# Fitting a minibinder to CSP 21

A phenylalanine on a loop of CSP 21, a putative cyst specific protein of Acanthamoeba castellanii, sits among hydrophobic side chains of the minibinder studied here. The rest of the site takes in a target strand and nearby helices and loops. All structures and outcomes below are computed predictions, and none has been measured.

The target sequence: MSYWRPVSQSRKDEEETPAVDIVCVDGSEGADRAMQFALRETPPDHRLMLLFGAYVPHKEELSWGTFSVSSMREGHYWDKELPDVYIKYTDMCQKAGRKCDFIHFHFDRMSKFGDSVCSIADRHHAQNVILARRRRSERSFLGRFLGSGSQAVVDRCGDIPITLVTVKPDESK

The starting binder: MEVPANPYLSFTSDGEILLDIELDPEHADKVIEDLKANNIKIKDVYPLGDTVIIVVYLDPDFLKKR

Folding the sequences together gives this model.
């Protein structure tokens, strides 16, 4: 295994790595509220990582589950919604004076969504994963078939704390 | 030319646009050689559990597409 580098000298010695909080975003109103919650309630010296998972039907192979240079050049690993989602949430970060990382991936079933979120959370030692809890009446046209994204994360993240942000009742404002 | 993998796109707070390619170690050499042959810059290669992560730089022109 000589082609990969050893893990660098470990971050334990030479740096105080900022704690990480994760926010799952998707452009929806619920994700907006989860993002606003995170900006208000997480310590500003934590690194905030925004995760945008996009559903892609399994039959659209080559946009997930494999890698090739040609697929990368053809843009198979990002969606047409990506620029709008990225700009929206990074603008929120900029206005709050907060540095944010943004990560985008595809999933074809909620178990993959959960696996991806939790793998990223483990990789970065996230202290919290923040995401919206949808009301049943809000529907997800795929909700009954695919299941709940928040449940998939809860089922898969082990000991990582999970914060579910619910949509408040309608208010006159 | 095509291997099983879990690619995901990253935008760092420092303005880097990266693709993280998670794959089985048996595919890593071939993918690294393909990336180099196509003049794609590799930022890092490291193990993660039973997998290997290859991190490559992407062209900022992604942001100019709608």
């Amino acid at each position: 295994m000589s082609y990969w580098r050893p893990v660098s000298q470990s971050r334990k010695d030479e740096e105080e790595t900022p704690a990480v909080d994760i926010v799952c975003v998707d452009g929806s109103e619920g994700a907006d509220r989860a993002m606003q919650f995170a900006l208000r309630e997480t310590p500003p010296d934590h690194r905030l990582m925004l995760l945008f998972g996009a559903y892609v039907p399994h039959k659209e192979e080559l946009s997930w589950g494999t890698f090739s240079v040609s697929s990368m050049r053809e843009g198979h690993y990002w969606d047409k919604e990506l620029p709008d989602v990225y700009i929206k949430y990074t603008d929120m970060c900029q206005k709050a004076g907060r540095k944010c990382d943004f990560i985008h991936f595809h999933f074809d079933r909620m178990s993959k969504f959960g696996d991806s979120v939790c793998s990223i959370a483990d990789r970065h030692h996230a202290q919290n994963v923040i995401l919206a809890r949808r009301r049943r009446s809000e529907r997800s046209f795929l909700g009954r078939f695919l299941g709940s994204g928040s449940q998939a994360v809860v089922d898969r993240c082990g000991d990582i704390p999970i914060t579910l942000v619910t949509v408040k009742p309608d208010e006159s404002k | 030319m095509e291997v099983p993998a879990n690619p995901y796109l990253s935008f760092t707070s420092d303005g880097e646009i990266l693709l993280d390619i998670e794959l089985d170690p048996e595919h890593a050499d071939k993918v690294i050689e393909d990336l180099k042959a196509n003049n794609i810059k590799i930022k890092d290669v490291y193990p993660l559990g039973d997998t290997v992560i290859i991190v490559v730089y992407l062209d900022p022109d992604f942001l100019k597409k709608r």

That phenylalanine is target Phe67, and the binder's N-terminal loop runs alongside it. The binder's first strand pairs with the target strand holding Phe102 and His104, while its second and third strands reach target Arg123. Each mutant is made from, and compared with, the best design so far, called the reference.

## The binder's sheet and helix

Are the binder replacements Phe11Ser and Asp34Ser, made together, favourable or unfavourable for binding? Strongly unfavourable, the model predicts, so the starting design remains the reference.

Binder Phe11, on the first strand, rests against target Leu82, Tyr86 and Phe102, and its backbone hydrogen bonds to that of Phe102. Asp34, on the binder's helix, only grazes target Val69. The mutant cannot be placed reliably on the target, so its contacts are unknown. Serine is probably too small and polar to stand in for the ring, although the two replacements are not tested separately.

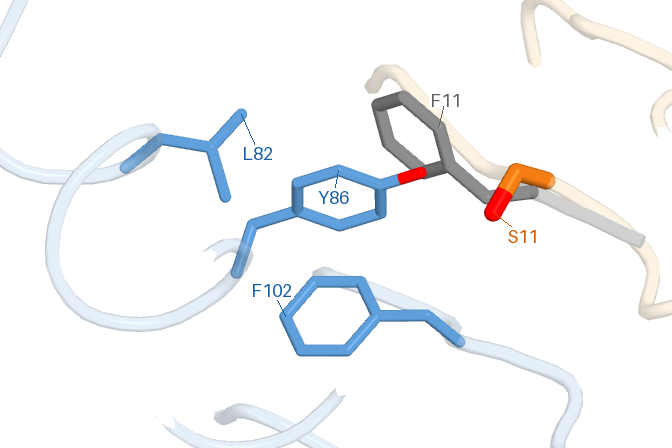
Binder Phe11Ser near target Leu82, Tyr86 and Phe102, with the old side chain in gray, the new one in orange and target residues in blue. The close-ups each come from a single predicted structure, whose polar contacts are dashed; a bond that most other predictions lack is treated as absent in the text.

Does Tyr46Arg, on the binder's third strand, give better predicted affinity than the reference has? No, about equal affinity, and the reference stays.

The tyrosine lies against target Arg123 and hydrogen bonds to it. Arginine gives up those contacts and brings like charges together, while binder Ile53 comes to touch Arg123. Either that contact compensates, or the tyrosine contributes little to begin with.

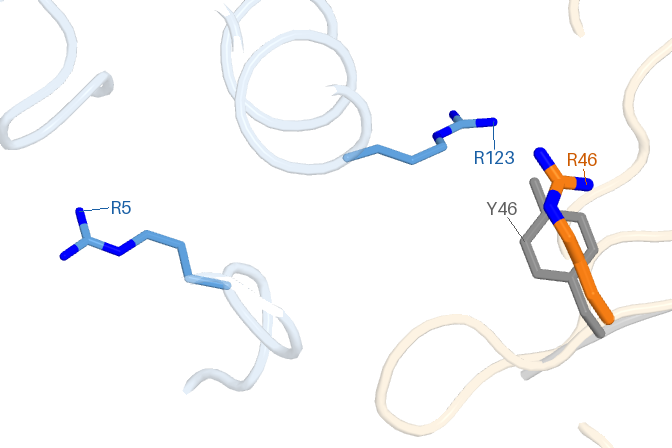
Binder Tyr46Arg with target Arg5 and Arg123.

## The binder's ends

Would Ala5Arg, in the binder's N-terminal loop, hurt how it sticks to the target? Yes, it is predicted to hurt, and it is not kept.

Binder Ala5 touches target Phe67 and shares a backbone hydrogen bond with target Gly65. Arginine finds no lasting partner, and the binder shifts. Binder Glu2 lets go of target Thr66, and binder Val3 loses its backbone bond to Phe67. New contacts, from binder Asn6 to the backbone of target His106 and from binder Tyr8 to target Arg123, apparently fail to compensate. The long, charged side chain seems to unsettle the pairing of the two loops.

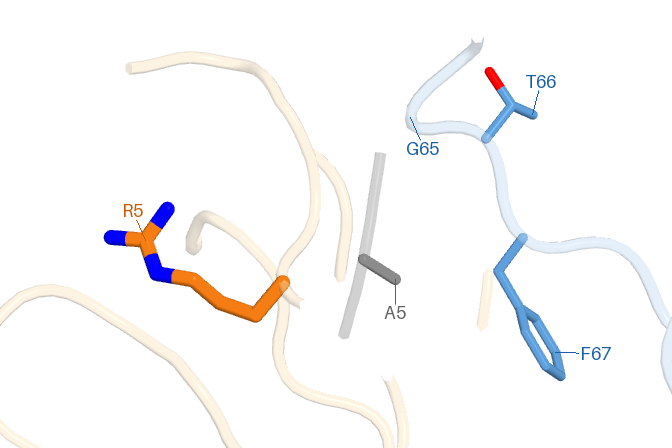
Binder Ala5Arg with target Gly65, Thr66 and Phe67.

Is Glu2Gln, in the same binder loop, favourable or unfavourable for binding? Neither; it looks neutral in the model, and the reference stands.

Like glutamate, glutamine touches target Thr66 and hydrogen bonds to it, and it also reaches target Ser68. A threonine hydroxyl can bond to an acid or an amide, which may explain why the negative charge is dispensable.

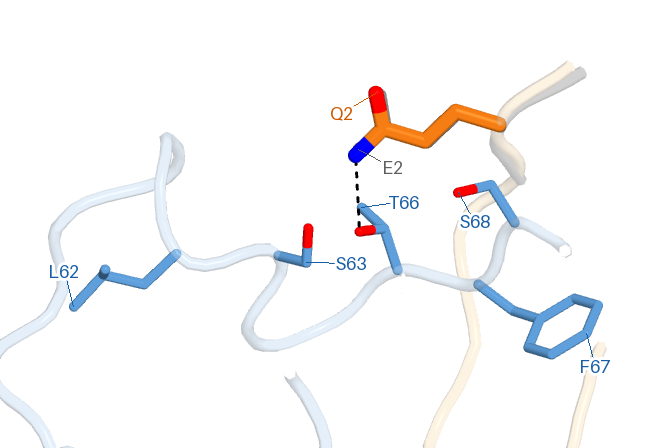
Binder Glu2Gln with target Thr66, Phe67 and Ser68.

Do Glu2Lys and Arg66Asn, at opposite ends of the binder, improve its predicted affinity? No, it comes out about equal, and neither is carried forward.

Lysine still leans on target Thr66 but lacks the hydrogen bond. Binder Arg66 only brushes target Lys80, and the asparagine makes no consistent contact. Since even a charge reversal is tolerated, the side-chain bond at binder position 2 probably counts for little.

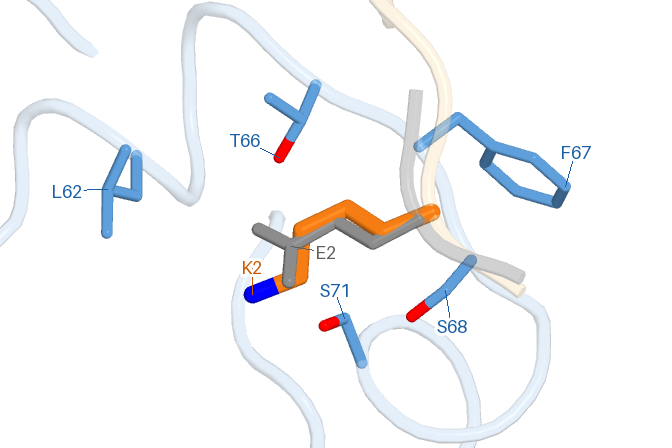
Binder Glu2Lys with target Thr66, Phe67 and Ser68.

## Around target Phe67 and Arg123

Would the binder replacements Ile21Glu and Leu35Ala hurt binding? Yes, they are predicted to hurt badly, and the reference is unchanged.

Ile21, on the binder's second strand, and Leu35, on its helix, both press against target Phe67. The model finds no dependable arrangement for the mutant complex. Burying a carboxylate beside a phenyl ring is generally costly, and trimming leucine to alanine removes hydrophobic surface. This mutant alone cannot tell those explanations apart.

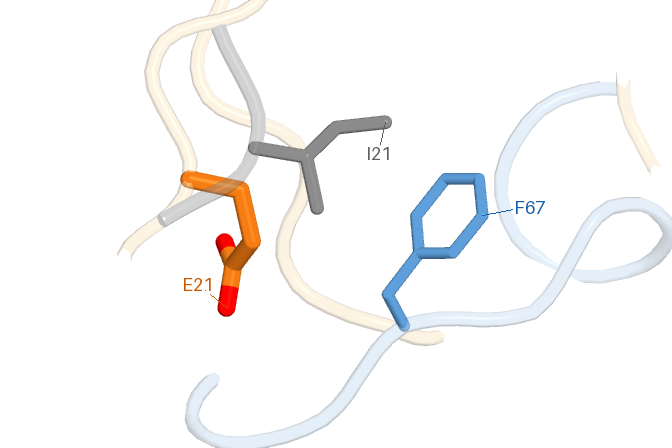
Binder Ile21Glu beside target Phe67, with the mutant laid onto the reference's pose.

Is Leu48Phe, on the binder's third strand, favourable or unfavourable for binding? Favourable, by prediction, and this mutant becomes the reference.

Leucine has no regular contact with the target, whereas phenylalanine lies against target Arg123. An aromatic face suits both the flat, charged tip of arginine and its aliphatic stem, a likely source of the gain. Binder Tyr8 also picks up contact and a hydrogen bond with target Ser116.

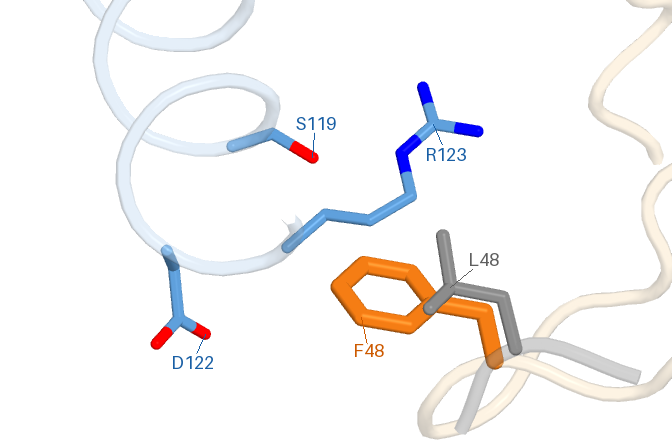
Binder Leu48Phe with target Ser119, Asp122 and Arg123.

Does Leu35Ala alone give the binder better predicted affinity than this reference has? No, about equal affinity, so leucine stays.

Alanine falls out of contact with target Phe67, while binder Glu22 gains a hydrogen bond to target Ser119. This points to Ile21Glu as the main cause of the earlier pair's large loss, with the caution that the binder now also carries Phe48.

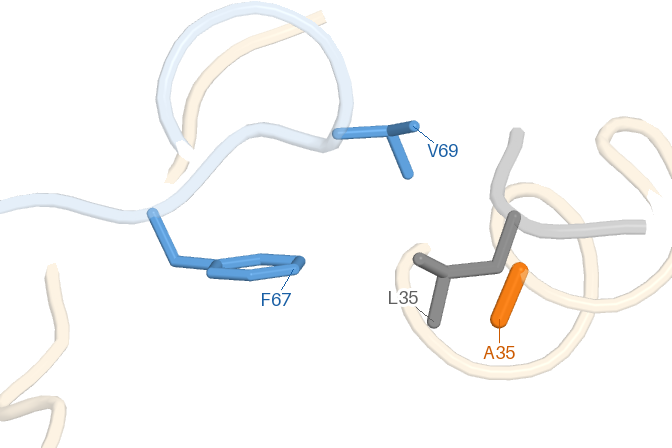
Binder Leu35Ala with target Phe67 and Val69.

## Along the first strand

Would Met1Glu and Pro7Leu hurt how the binder sticks? No, they are expected to help, and both enter the reference.

Pro7, on the binder's first strand, touches target Tyr77; leucine reaches both Tyr77 and Phe67. Binder residue 1 only skims the target around Phe67 and Ser68, before and after. Elsewhere, binder Glu2 gains contact with target Ser68, binder Ala5 loses its contact with Phe67 and a backbone bond to target Thr66, and binder Tyr8 loses its hydrogen bond to target Ser116. Leucine bridging the aromatic rings is a plausible explanation, but its effect is not isolated from that of Met1Glu.

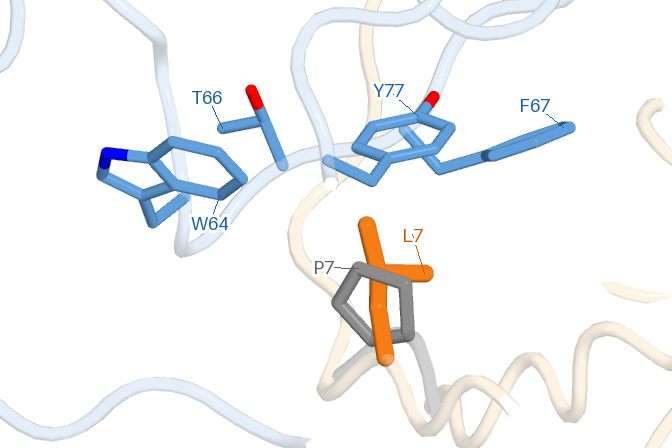
Binder Pro7Leu with target Trp64, Thr66, Phe67 and Tyr77.

Are the binder replacements Tyr8Met and Leu58Ile favourable or unfavourable for binding? The prediction is strongly unfavourable, and both are dropped.

Binder Tyr8 spans Ile103 and Phe105 on the target's strand and Ser116 and Ile120 on a target helix. Methionine holds on to just the isoleucines. In a binder loop, Ile58 keeps the leucine's contact with target Met72 and adds target Trp78, while binder Phe48 loses a contact with target Asp122. A thin, flexible methionine probably fills the space less well than a ring, though the branched isoleucine may share the blame.

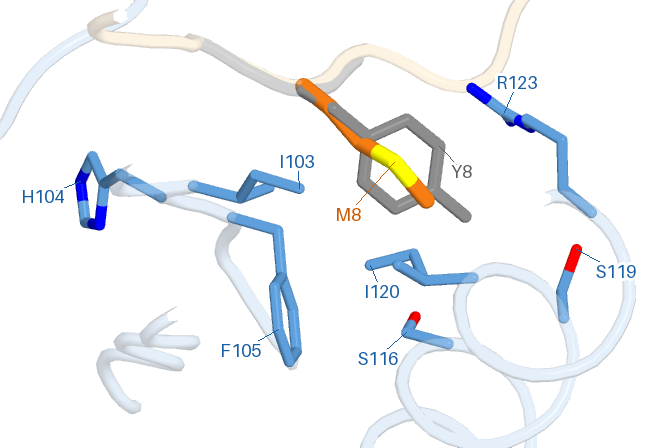
Binder Tyr8Met with target Ile103, Phe105, Ser116 and Ile120.

Does Tyr8Phe give the binder better predicted affinity than the reference has? No, much the same, and tyrosine is retained.

Phenylalanine covers the same target residues: Ile103, Phe105, Ser116 and Ile120. The hydroxyl therefore seems unnecessary, consistent with the ring doing the work.

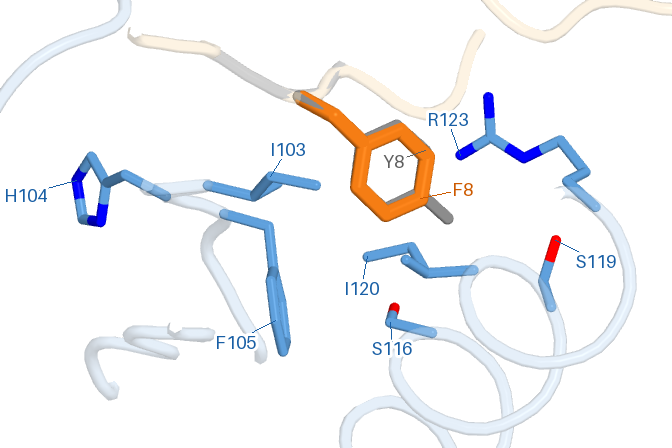
Binder Tyr8Phe with target Ile103, Phe105, Ser116 and Ile120.

## The edges of the interface

Would Lys64Pro, in the binder's C-terminal loop, hurt its hold on the target? No, it is predicted to help, and it joins the reference.

Lysine makes no sustained contact, but proline settles against target Trp78 and Pro83. Proline rings often sit well on aromatic faces, and the restricted backbone may also steady the tail. Binder Leu9 and Leu58 gain contact with target Tyr77, while binder Phe11 loses touch with target Leu82.

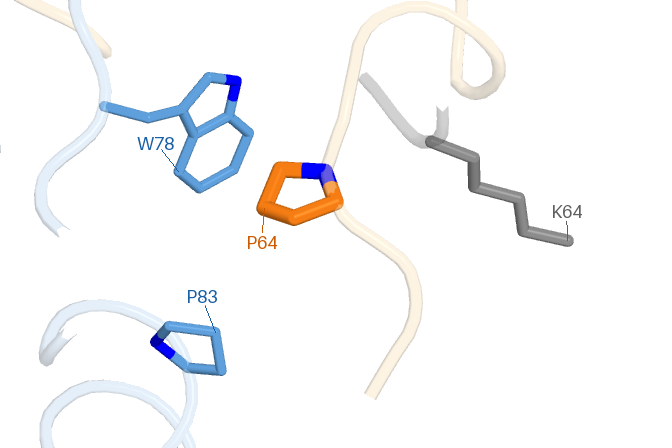
Binder Lys64Pro with target Trp78 and Pro83.

Are Ser10Ile, on the binder's first strand, and Ser13Gly, in the loop after it, favourable or unfavourable for binding? Neither; the modelled effect is neutral, and both serines stay.

Isoleucine makes fuller contact with target Ile103 than serine does. Glycine loses the side-chain hydrogen bond to target Asp101, keeps the backbone one, and adds a backbone bond to target Cys100. Salt bridges form from binder Asp14 to target Lys99 and from binder Glu22 to target Arg123, but binder Leu9 and Leu58 leave target Tyr77. The gains and losses may simply cancel.

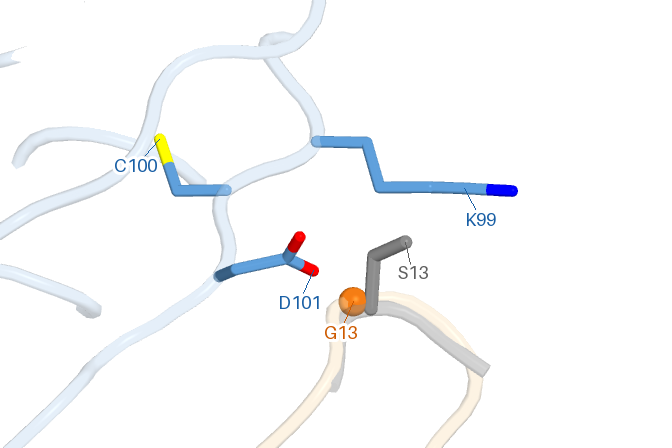
Binder Ser13Gly with target Lys99, Cys100 and Asp101.

Does Asp44Glu, on the binder's third strand, raise the computed affinity? No, it is about equal, and the reference holds.

Neither side chain stays in touch with the target, so lengthening the acid presumably changes little that the target encounters.

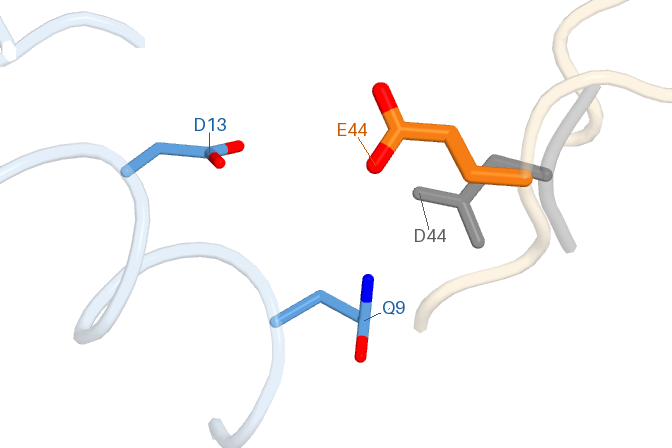
Binder Asp44Glu with target Gln9 and Asp13.

## Facing the target's aromatic rings

Would the binder replacements Phe11Gln and Val31Leu hurt binding? Yes, the model expects them to, and they are not kept.

Glutamine preserves the backbone bond to target Phe102 and the contact with target Tyr86, even adding a hydrogen bond to that tyrosine, but it no longer rests against Phe102. On the binder's helix, leucine touches target Phe67 as valine does. Binder Glu2 loses its hydrogen bond to target Thr66, and binder Leu58 and Pro64 part from target Tyr77 and Trp78, respectively. In exchange, binder Ser10, Phe62 and Leu63 meet target Ile103, Trp78 and Leu82, in that order. Both mutants with a polar residue at binder position 11 fare poorly, suggesting that the ring matters, though each carries a second replacement.

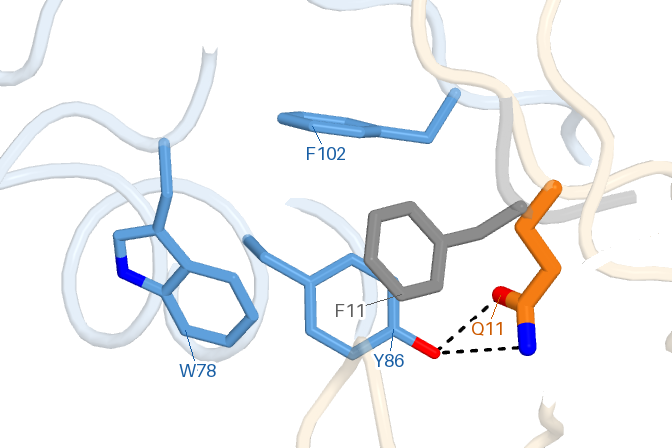
Binder Phe11Gln with target Trp78, Tyr86 and Phe102.

Is Leu7Tyr, on the binder's first strand, favourable or unfavourable for binding? Unfavourable in the prediction, so leucine remains.

Tyrosine still touches target Phe67 and adds a hydrogen bond to the backbone of target Thr66, but it misses target Tyr77, which both proline and leucine reach. Binder Leu35 gains contact with target Met72, and binder Ile40 with target Val69. Reaching Tyr77 seems to be worth more than these additions.

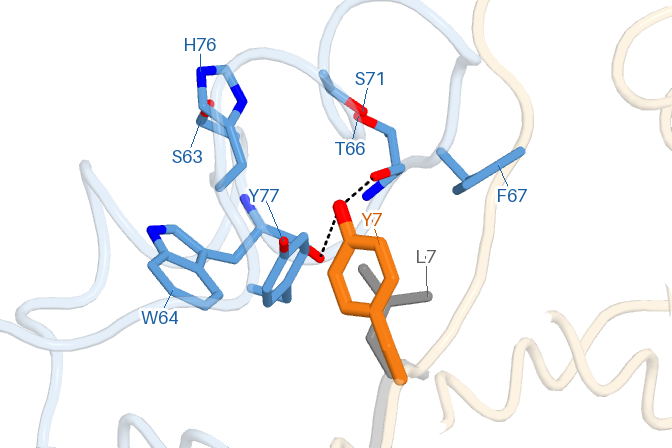
Binder Leu7Tyr with target Thr66, Phe67 and Tyr77.

## The whole interface

The best design carries Met1Glu, Pro7Leu, Leu48Phe and Lys64Pro. It is predicted to bind far better than the starting design, and its interface is modelled with confidence.

Its sequence: EEVPANLYLSFTSDGEILLDIELDPEHADKVIEDLKANNIKIKDVYPFGDTVIIVVYLDPDFLPKR

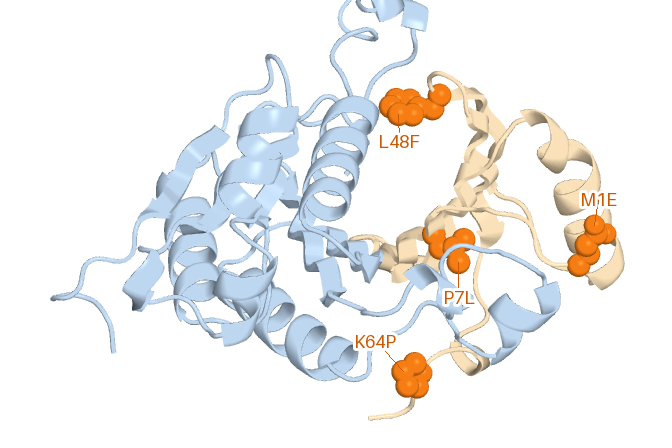
The final complex, with the target in pale blue, the binder in pale orange and side chains that differ from the start as orange spheres.

The predictions favour a binder that pairs its backbone with the target's: binder Val3 and Ala5 with target Phe67 and Gly65, and binder Leu9 and Phe11 with target His104 and Phe102. On that frame, they favour tyrosine or phenylalanine at binder position 8, phenylalanine at 11, a hydrophobic residue at 21 against target Phe67, and leucine at 7 between target Phe67 and Tyr77. Much of this evidence comes from paired replacements. Single replacements support phenylalanine at binder position 48 against target Arg123, and proline at binder position 64 against target Trp78 and Pro83.

Binder positions 2, 10, 13, 35, 44, 46 and 66 tolerate the replacements tried. The choices that appear best avoided in the binder are arginine at 5, tyrosine at 7, an acid at 21 and loss of the ring at 8 or 11. On this target, the predictions tend to reward well-fitted nonpolar side chains more than extra hydrogen bonds or salt bridges.